# An antibody Fv against a bacterial GcrA-like protein

A histidine, set in a loop rich in proline and glycine, marks this site on the bacterial global cell cycle regulator GcrA-like protein. In the starting model, the antibody's heavy chain gathers around it while the light chain covers the neighbouring surface. All structures and effects on binding described here are computed, not measured.

Target: MKWTDRAVETLRMLWLEGVPARKIGQRLGGISRNAVIGKAHRLGLSKQNDPSKSEPSPKFVGTADLTDRMCRWPFGHPGEPEFRFCGKQRIAGRPYCAEHCALAYRGRSEEAA

Starting Fv: VH: QVQLVQSGAEVKKPGASVKVSCKAFGYTFTDSYIHWVRQAPGQGLEWVGWINPKSGRTRYAQKFQGRVTMTRDTSISTAYMELSRLRSDDTAVYYCARGNRPYNLLGLDYWGQGTMVTVSS VL: DIQMTQSPSSVSASVGDRVTIACQASQSVTVLLNWYQQRPGKAPQLLIYKFFILQSGVPSRFSGSGSGTDFTLTINSLQPEDFATYYCQQIWGTPATFGGGTKLEIK

Backbone model:
Amino acid sequence: MKWTDRAVETLRMLWLEGVPARKIGQRLGGISRNAVIGKAHRLGLSKQNDPSKSEPSPKFVGTADLTDRMCRWPFGHPGEPEFRFCGKQRIAGRPYCAEHCALAYRGRSEEAA
Amino acid sequence: QVQLVQSGAEVKKPGASVKVSCKAFGYTFTDSYIHWVRQAPGQGLEWVGWINPKSGRTRYAQKFQGRVTMTRDTSISTAYMELSRLRSDDTAVYYCARGNRPYNLLGLDYWGQGTMVTVSS
Amino acid sequence: DIQMTQSPSSVSASVGDRVTIACQASQSVTVLLNWYQQRPGKAPQLLIYKFFILQSGVPSRFSGSGSGTDFTLTINSLQPEDFATYYCQQIWGTPATFGGGTKLEIK
């Protein structure tokens, strides 16, 4: 599969929004789940793609396990059993990790222009 | 373009039931939750409940538990809210609204036009 | 139920003013707080979700801030179209309660 710049951008945005890899592949025109995961790893996007492979990071955290240091980017819907949080280390003074802050601030980048 | 279109206004007597429909356009109906919110005349917003259209699972505010039923028909992309044993204080505009569009949008980003339900003797 | 206390209940302001609207939750709602604008006779419109992320198409003069239980909506340089009623909503608990609303009127 040839990865265009558009396809890479789409993968990045959907991955950071927590879209399952299978659904990302469907939106990219039928790319397999494994191809999506492999590309996300090469882009440094998997939640296990950071240097913390030698330091286990939480995959996603439930409400009871959320600490003040953790990224509070939510996944799923409150009141469902799948509801959880990112759980990566947050940026000081912000509720989210670096990746989710970047996603949250996309509208604000237009202000700088 | 995303749109939620609700059924028309209803006038009911106390003790009756009402069923409001909400037809979704412009997105994959099963990818987002439908929330129901009501607003009595001159009053604030009150959350009634949500339905997950994919599974049919629901959650209701406790005050409506036992009187409200939320359903959907995925073949016509339509959600329904039925409220039974109506009282005069159920008089309100009832809105459907879309939430949680495929992960991480927990705001109610698109709202139906509202359905006025009037309960009077 | 998580109670959402919104203040003030109304405010009069002029075009160009800075306005702040407060919302206090009876217990922590983490970041699961939204802001809505409602014009008379219309359905509410989402302004801000996850307490500070602007919905697409919302002008940058709107911003959200706060923590845990105390949240603020700020409107910088008020415009004529901003005169409306504003609601906060927490979606952490069940029911997903709204604040009582703040009516913003032209002075």
């Amino acid at each position: 599969m040839k990865w265009t710049d558009r396809a890479v951008e789409t993968l990045r945005m959907l991955w950071l929004e927590g879209v399952p890899a299978r659904k990302i592949g469907q939106r990219l025109g039928g790319i397999s789940r494994n191809a999506v995961i492999g590309k996300a790893h090469r882009l440094g996007l998997s939640k296990q793609n950071d240097p913390s492979k030698s330091e286990p990071s939480p995959k996603f955290v439930g409400t009871a396990d959320l600490t003040d240091r953790m990224c509070r980017w939510p996944f799923g819907h409150p009141g469902e059993p799948e509801f959880r949080f990112c759980g990566k280390q947050r940026i000081a003074g912000r509720p989210y990790c670096a990746e989710h802050c970047a996603l949250a601030y996309r509208g604000r980048s237009e202000e700088a222009a | 373009q995303v749109q939620l279109v609700q059924s028309g206004a209803e006038v009911k007597k106390p003790g009756a039931s009402v069923k409001v429909s909400c037809k979704a356009f412009g997105y994959t109906f099963t990818d987002s939750y439908i929330h129901w919110v009501r607003q009595a005349p001159g009053q604030g917003l009150e959350w009634v409940g949500w339905i997950n259209p994919k599974s049919g699972r629901t959650r209701y505010a406790q005050k409506f538990q036992g009187r409200v039923t939320m359903t959907r028909d995925t073949s016509i992309s339509t959600a329904y809210m039925e409220l039974s044993r109506l009282r005069s204080d159920d008089t309100a505009v009832y809105y459907c609204a879309r939430g949680n569009r495929p992960y991480n949008l927990l705001g109610l980003d698109y709202w139906g036009q509202g359905t006025m339900v009037t309960v009077s003797s | 139920d998580i109670q959402m206390t919104q203040s003030p209940s109304s405010v009069s302001a002029s075009v160009g003013d800075r306005v702040t609207i407060a919302c206090q939750a009876s217990q922590s709602v983490t970041v699961l707080l939204n802001w809505y604008q409602q014009r008379p006779g219309k359905a509410p419109q989402l302004l801000i979700y996850k307490f500070f992320i602007l919905q697409s198409g919302v002008p940058s003069r709107f911003s959200g801030s706060g923590s845990g239980t105390d949240f603020t909506l700020t409107i910088n340089s008020l415009q004529p179209e901003d005169f409306a009623t504003y609601y906060c909503q927490q979606i952490w608990g069940t029911p997903a309660t709204f604040g009582g609303g703040t009516k913003l009127e032209i002075k």

Numbering is sequential along each chain. Antibody residues are labelled heavy or light; the rest, like that histidine, His77, are the target's. Each mutant is compared with the reference, the best design so far.

## The heavy chain at His77 and Glu80

The first mutant combines heavy Y33G and K54W. Heavy Tyr33 lies against His77 and Glu80, hydrogen bonding to the latter, while heavy Lys54 sits near the like-charged Lys23. The pair ranks lower and is dropped. No reliable pose emerges, so contacts cannot explain the result.

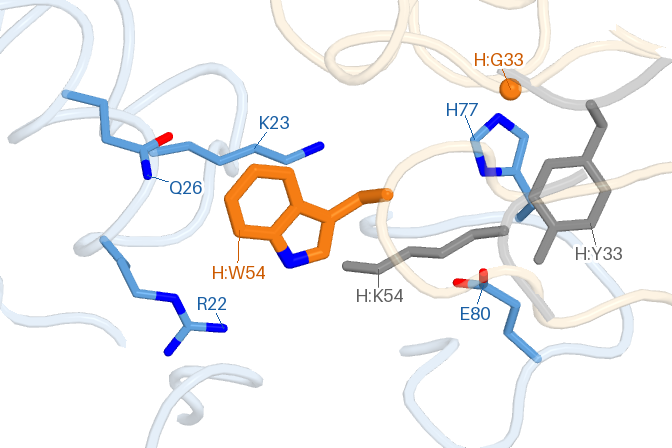
Heavy Y33G and K54W near target Lys23, His77 and Glu80, with old side chains gray, new ones orange and target residues blue. These views use one predicted model apiece and draw its polar contacts as dashes; the description keeps to bonds found in a majority of the models.

## The light chain at Tyr105, Phe85 and Ala104

Light F52D replaces a CDR-L2 ring that rests on Tyr96, Ala104 and Tyr105. The change is predicted to be advantageous and enters the reference. The aspartate lies against Tyr105 and hydrogen bonds to it, with a backbone hydrogen bond to Arg108 as well. These polar contacts probably outweigh some packing lost elsewhere.

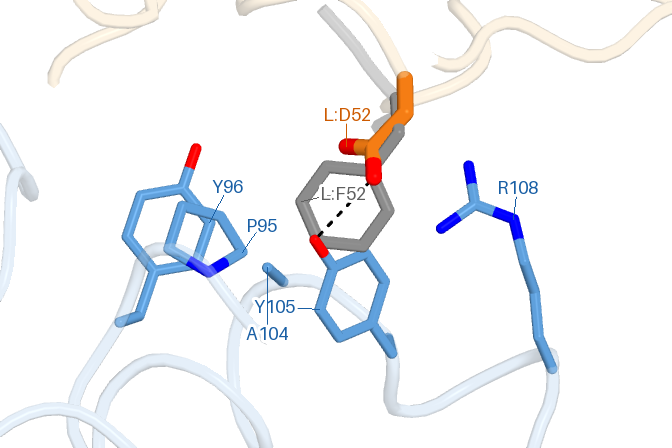
Light F52D with target Tyr96, Ala104, Tyr105 and Arg108.

In CDR-L3, light W92Y alters the residue covering Thr63 and Phe85. It ranks higher and is carried forward. Tyrosine keeps the same partners, so the reason is unclear; the smaller ring may simply fit more easily.

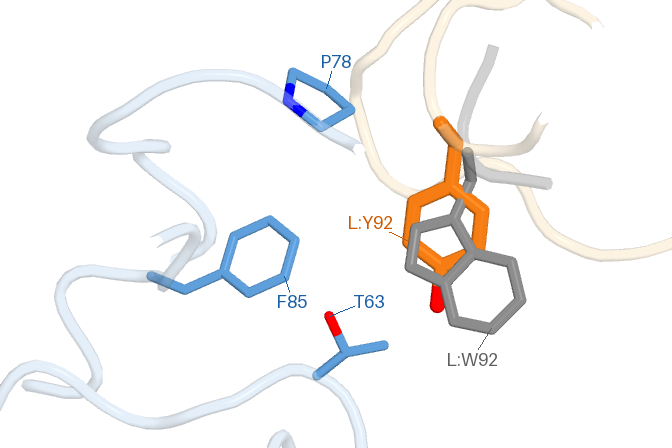
Light W92Y with target Thr63 and Phe85.

Light I53V trims a side chain that touches Ala104. The prediction is deleterious, and isoleucine stays. Valine still reaches Ala104 but, being a carbon smaller, perhaps fills the space less well.

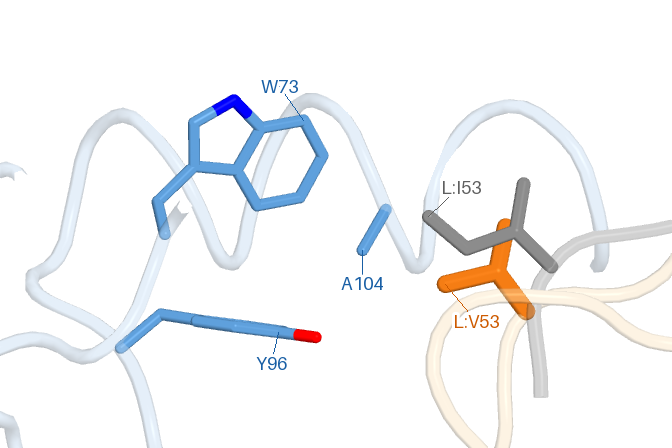
Light I53V with target Trp73, Tyr96 and Ala104.

## The His77 loop and adjacent helices

Heavy D31L removes an aspartate that, in the current reference, forms a salt bridge with Arg27. The change is predicted to be neutral and is not adopted. Leucine finds no lasting partner, suggesting that the bridge contributes little.

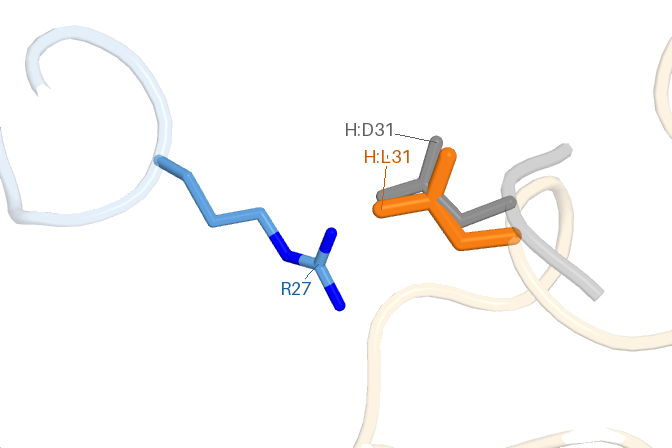
Heavy D31L with target Arg27.

Heavy Y33Q comes with light L32V, changing both the ring on His77 and Glu80 and the leucine on Pro74 and Phe83. This mutant ranks far lower. The pose shifts; glutamine retains the His77 contact and the Glu80 hydrogen bond, but valine loses touch with the target. Reduced nonpolar packing is a plausible cause, though neither change can be blamed alone.

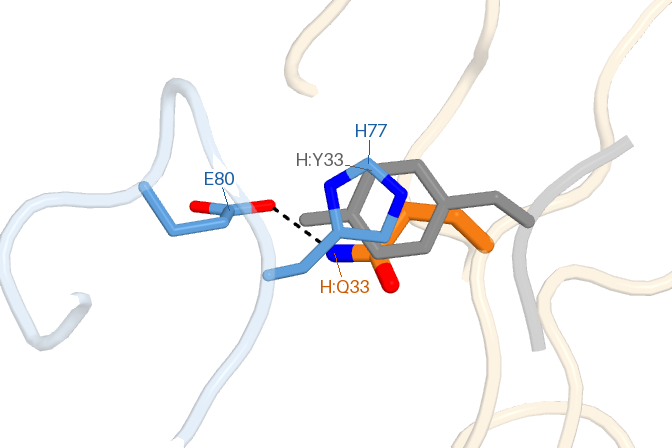
Heavy Y33Q with target His77 and Glu80.

Heavy D31Q and N100Q replace the partner of Arg27 and an asparagine lying against His77. Together they are predicted to be tolerated, without displacing the reference. Neither glutamine holds a steady contact, so both original interactions look dispensable.

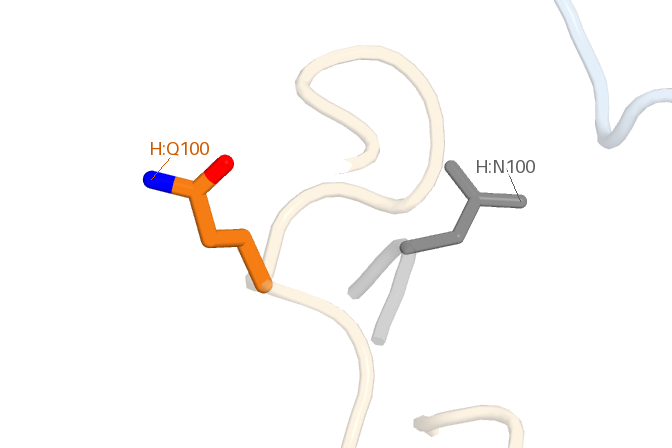
Heavy N100Q, with the old binder superposed on the new pose.

Heavy L105G strips a CDR-H3 side chain that has no consistent target partner. The ranking hardly moves, and the reference stands. Glycine makes no stable contact either, as expected of a position contributing little to the interface.

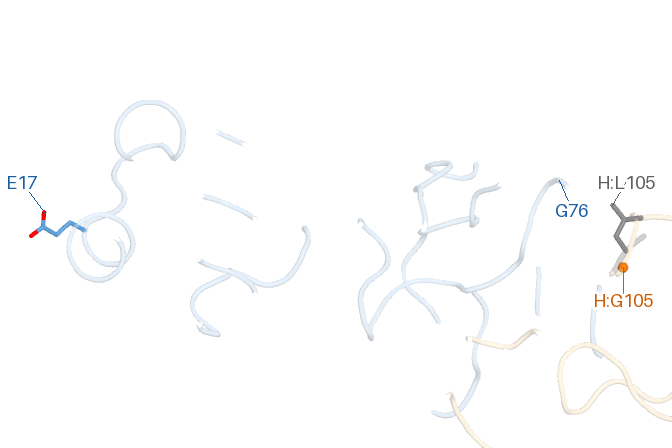
Heavy L105G with target Glu17 and Gly76.

On either side, heavy N104G and L106Y change an asparagine that grazes Glu17 and a leucine resting on Pro74 and Pro78. The predicted effect is neutral, and the pair is set aside. Glycine still only brushes Glu17, whereas tyrosine covers Pro74, Gly76 and Pro78 and hydrogen bonds to the backbone from Pro74 through Gly76. Added flexibility from glycine might offset those contacts, but this mutant cannot separate the effects.

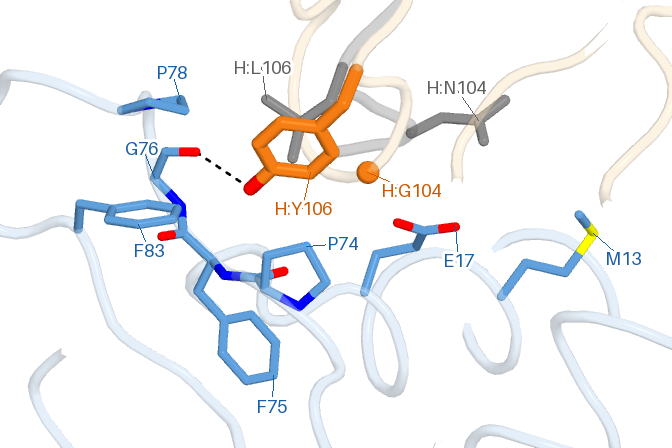
Heavy N104G and L106Y with target Glu17, Pro74, Phe75, Gly76 and Pro78.

## Contacts at Pro95, Glu80 and Tyr105

Light F51P replaces the ring that lies on Pro95. It is predicted to be strongly damaging. Proline makes no steady contact, and light Thr30 also leaves Phe85. Aromatic rings stack well on prolines, so losing that pairing probably matters, although the new proline may also distort CDR-L2.

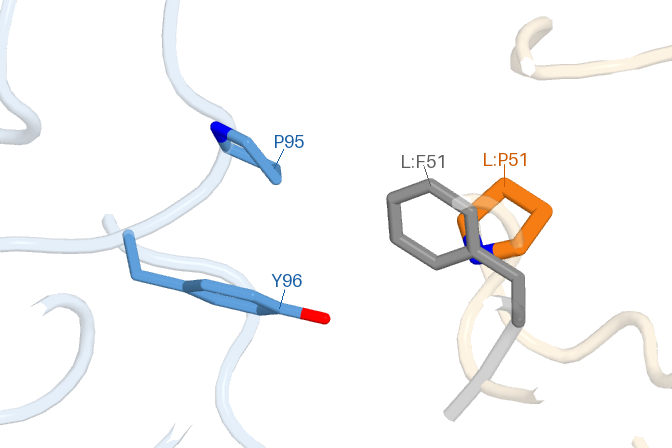
Light F51P with target Pro95 and Tyr96.

Heavy Y33F removes just the hydroxyl from the tyrosine that contacts His77 and hydrogen bonds to Glu80. This ranks level with the reference, which keeps tyrosine. Phenylalanine touches both residues without the hydrogen bond, suggesting that the ring is the useful part.

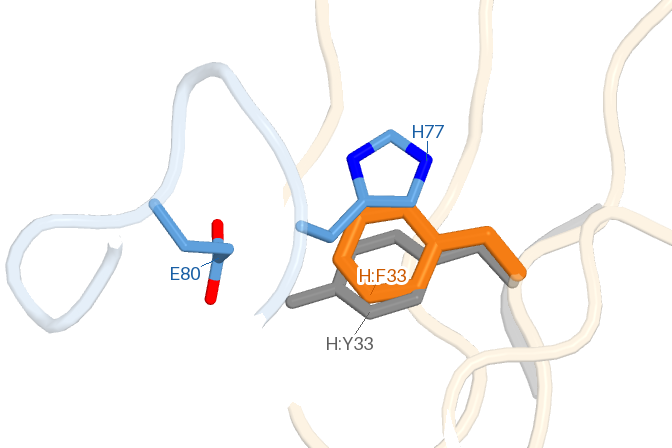
Heavy Y33F with target His77 and Glu80.

Heavy Y33A and W50L replace that same ring and a tryptophan spanning His77, Gly79 and Glu80. The mutant falls far below the reference and yields no trustworthy pose. The loop likely needs an aromatic wall here, although each ring's share is unresolved.

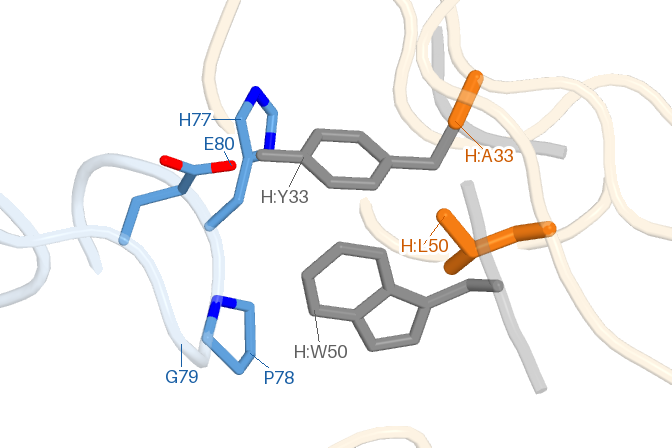
Heavy Y33A and W50L with target His77, Pro78, Gly79 and Glu80.

Light D52F returns phenylalanine in place of the aspartate engaging Tyr105 and Arg108. The reversal is predicted to be highly deleterious, so aspartate remains. In a shifted pose the ring settles on Trp73, Leu103 and Ala104, while other antibody residues lose contacts with Arg72, Pro74 and Phe85. The aspartate's directional bonds may help keep the interface in register.

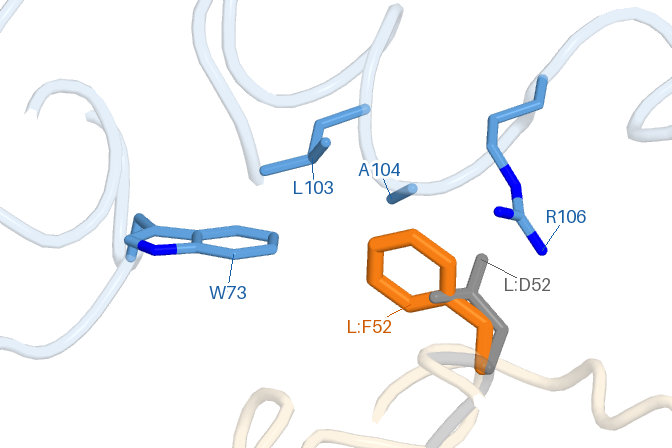
Light D52F near target Trp73, Leu103 and Ala104, with the old binder superposed on the new pose.

## CDR-H3 along Pro74 to Pro78

Heavy G99F and L106Y enlarge a glycine with no steady contact and the leucine on Pro74 and Pro78. The combination is predicted to be beneficial and becomes the reference. Phenylalanine meets His77 and Pro78, while tyrosine lies along the loop and hydrogen bonds to the backbone of Phe75 and Gly76. The pose shifts, giving heavy Arg101 a salt bridge to Glu17 but costing heavy Asn52 its hydrogen bond to Glu80. Fuller enclosure of the loop probably explains the gain, which belongs to the pair.

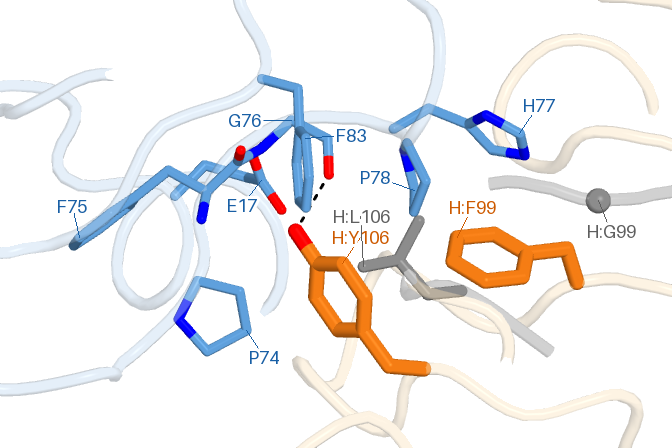
Heavy G99F and L106Y with target Pro74, Phe75, Gly76, His77 and Pro78.

Heavy Y106N exchanges that tyrosine, with its loop packing and backbone bonds, for a short amide. It ranks lower, and tyrosine is retained. Asparagine only skims Pro74 and Gly76, the pose moves, and the Glu17 salt bridge disappears. Polarity without reach seems insufficient here.

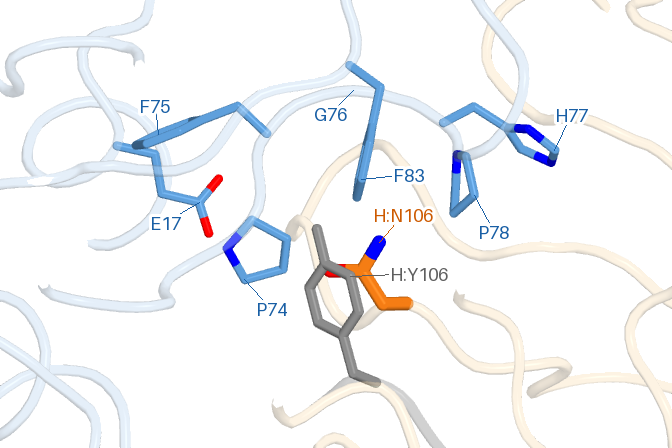
Heavy Y106N with target Glu17, Pro74, Gly76 and Pro78.

## The interface as a whole

The best design carries light F52D and W92Y with heavy G99F and L106Y. It ranks far higher than the start, and its interface is confidently predicted.

Final Fv: VH: QVQLVQSGAEVKKPGASVKVSCKAFGYTFTDSYIHWVRQAPGQGLEWVGWINPKSGRTRYAQKFQGRVTMTRDTSISTAYMELSRLRSDDTAVYYCARFNRPYNLYGLDYWGQGTMVTVSS VL: DIQMTQSPSSVSASVGDRVTIACQASQSVTVLLNWYQQRPGKAPQLLIYKFDILQSGVPSRFSGSGSGTDFTLTINSLQPEDFATYYCQQIYGTPATFGGGTKLEIK

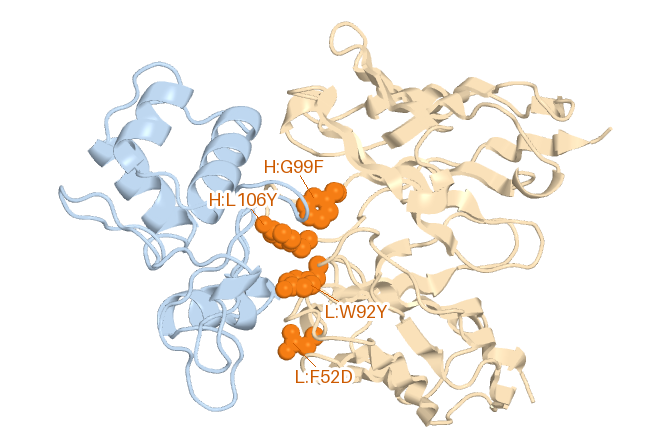
The final complex, with the target pale blue, the antibody pale orange and side chains differing from the start as orange spheres.

The predictions favor an aromatic enclosure around the target loop from Pro74 to Glu80: tyrosine or phenylalanine at heavy 33 beside heavy Trp50, and heavy Phe99 paired with heavy Tyr106, which also bonds to the loop's backbone. On the light chain they favor a ring at 51 against Pro95, aspartate at 52 for Tyr105, isoleucine over valine at 53, and tyrosine over tryptophan at 92. Heavy 31, 100 and 105 appear permissive in the background tested.

They argue against phenylalanine at light 52, proline at light 51 and asparagine at heavy 106. Removing the ring at heavy 33 also looks risky: every mutant lacking it ranks lower, although each carries a second change.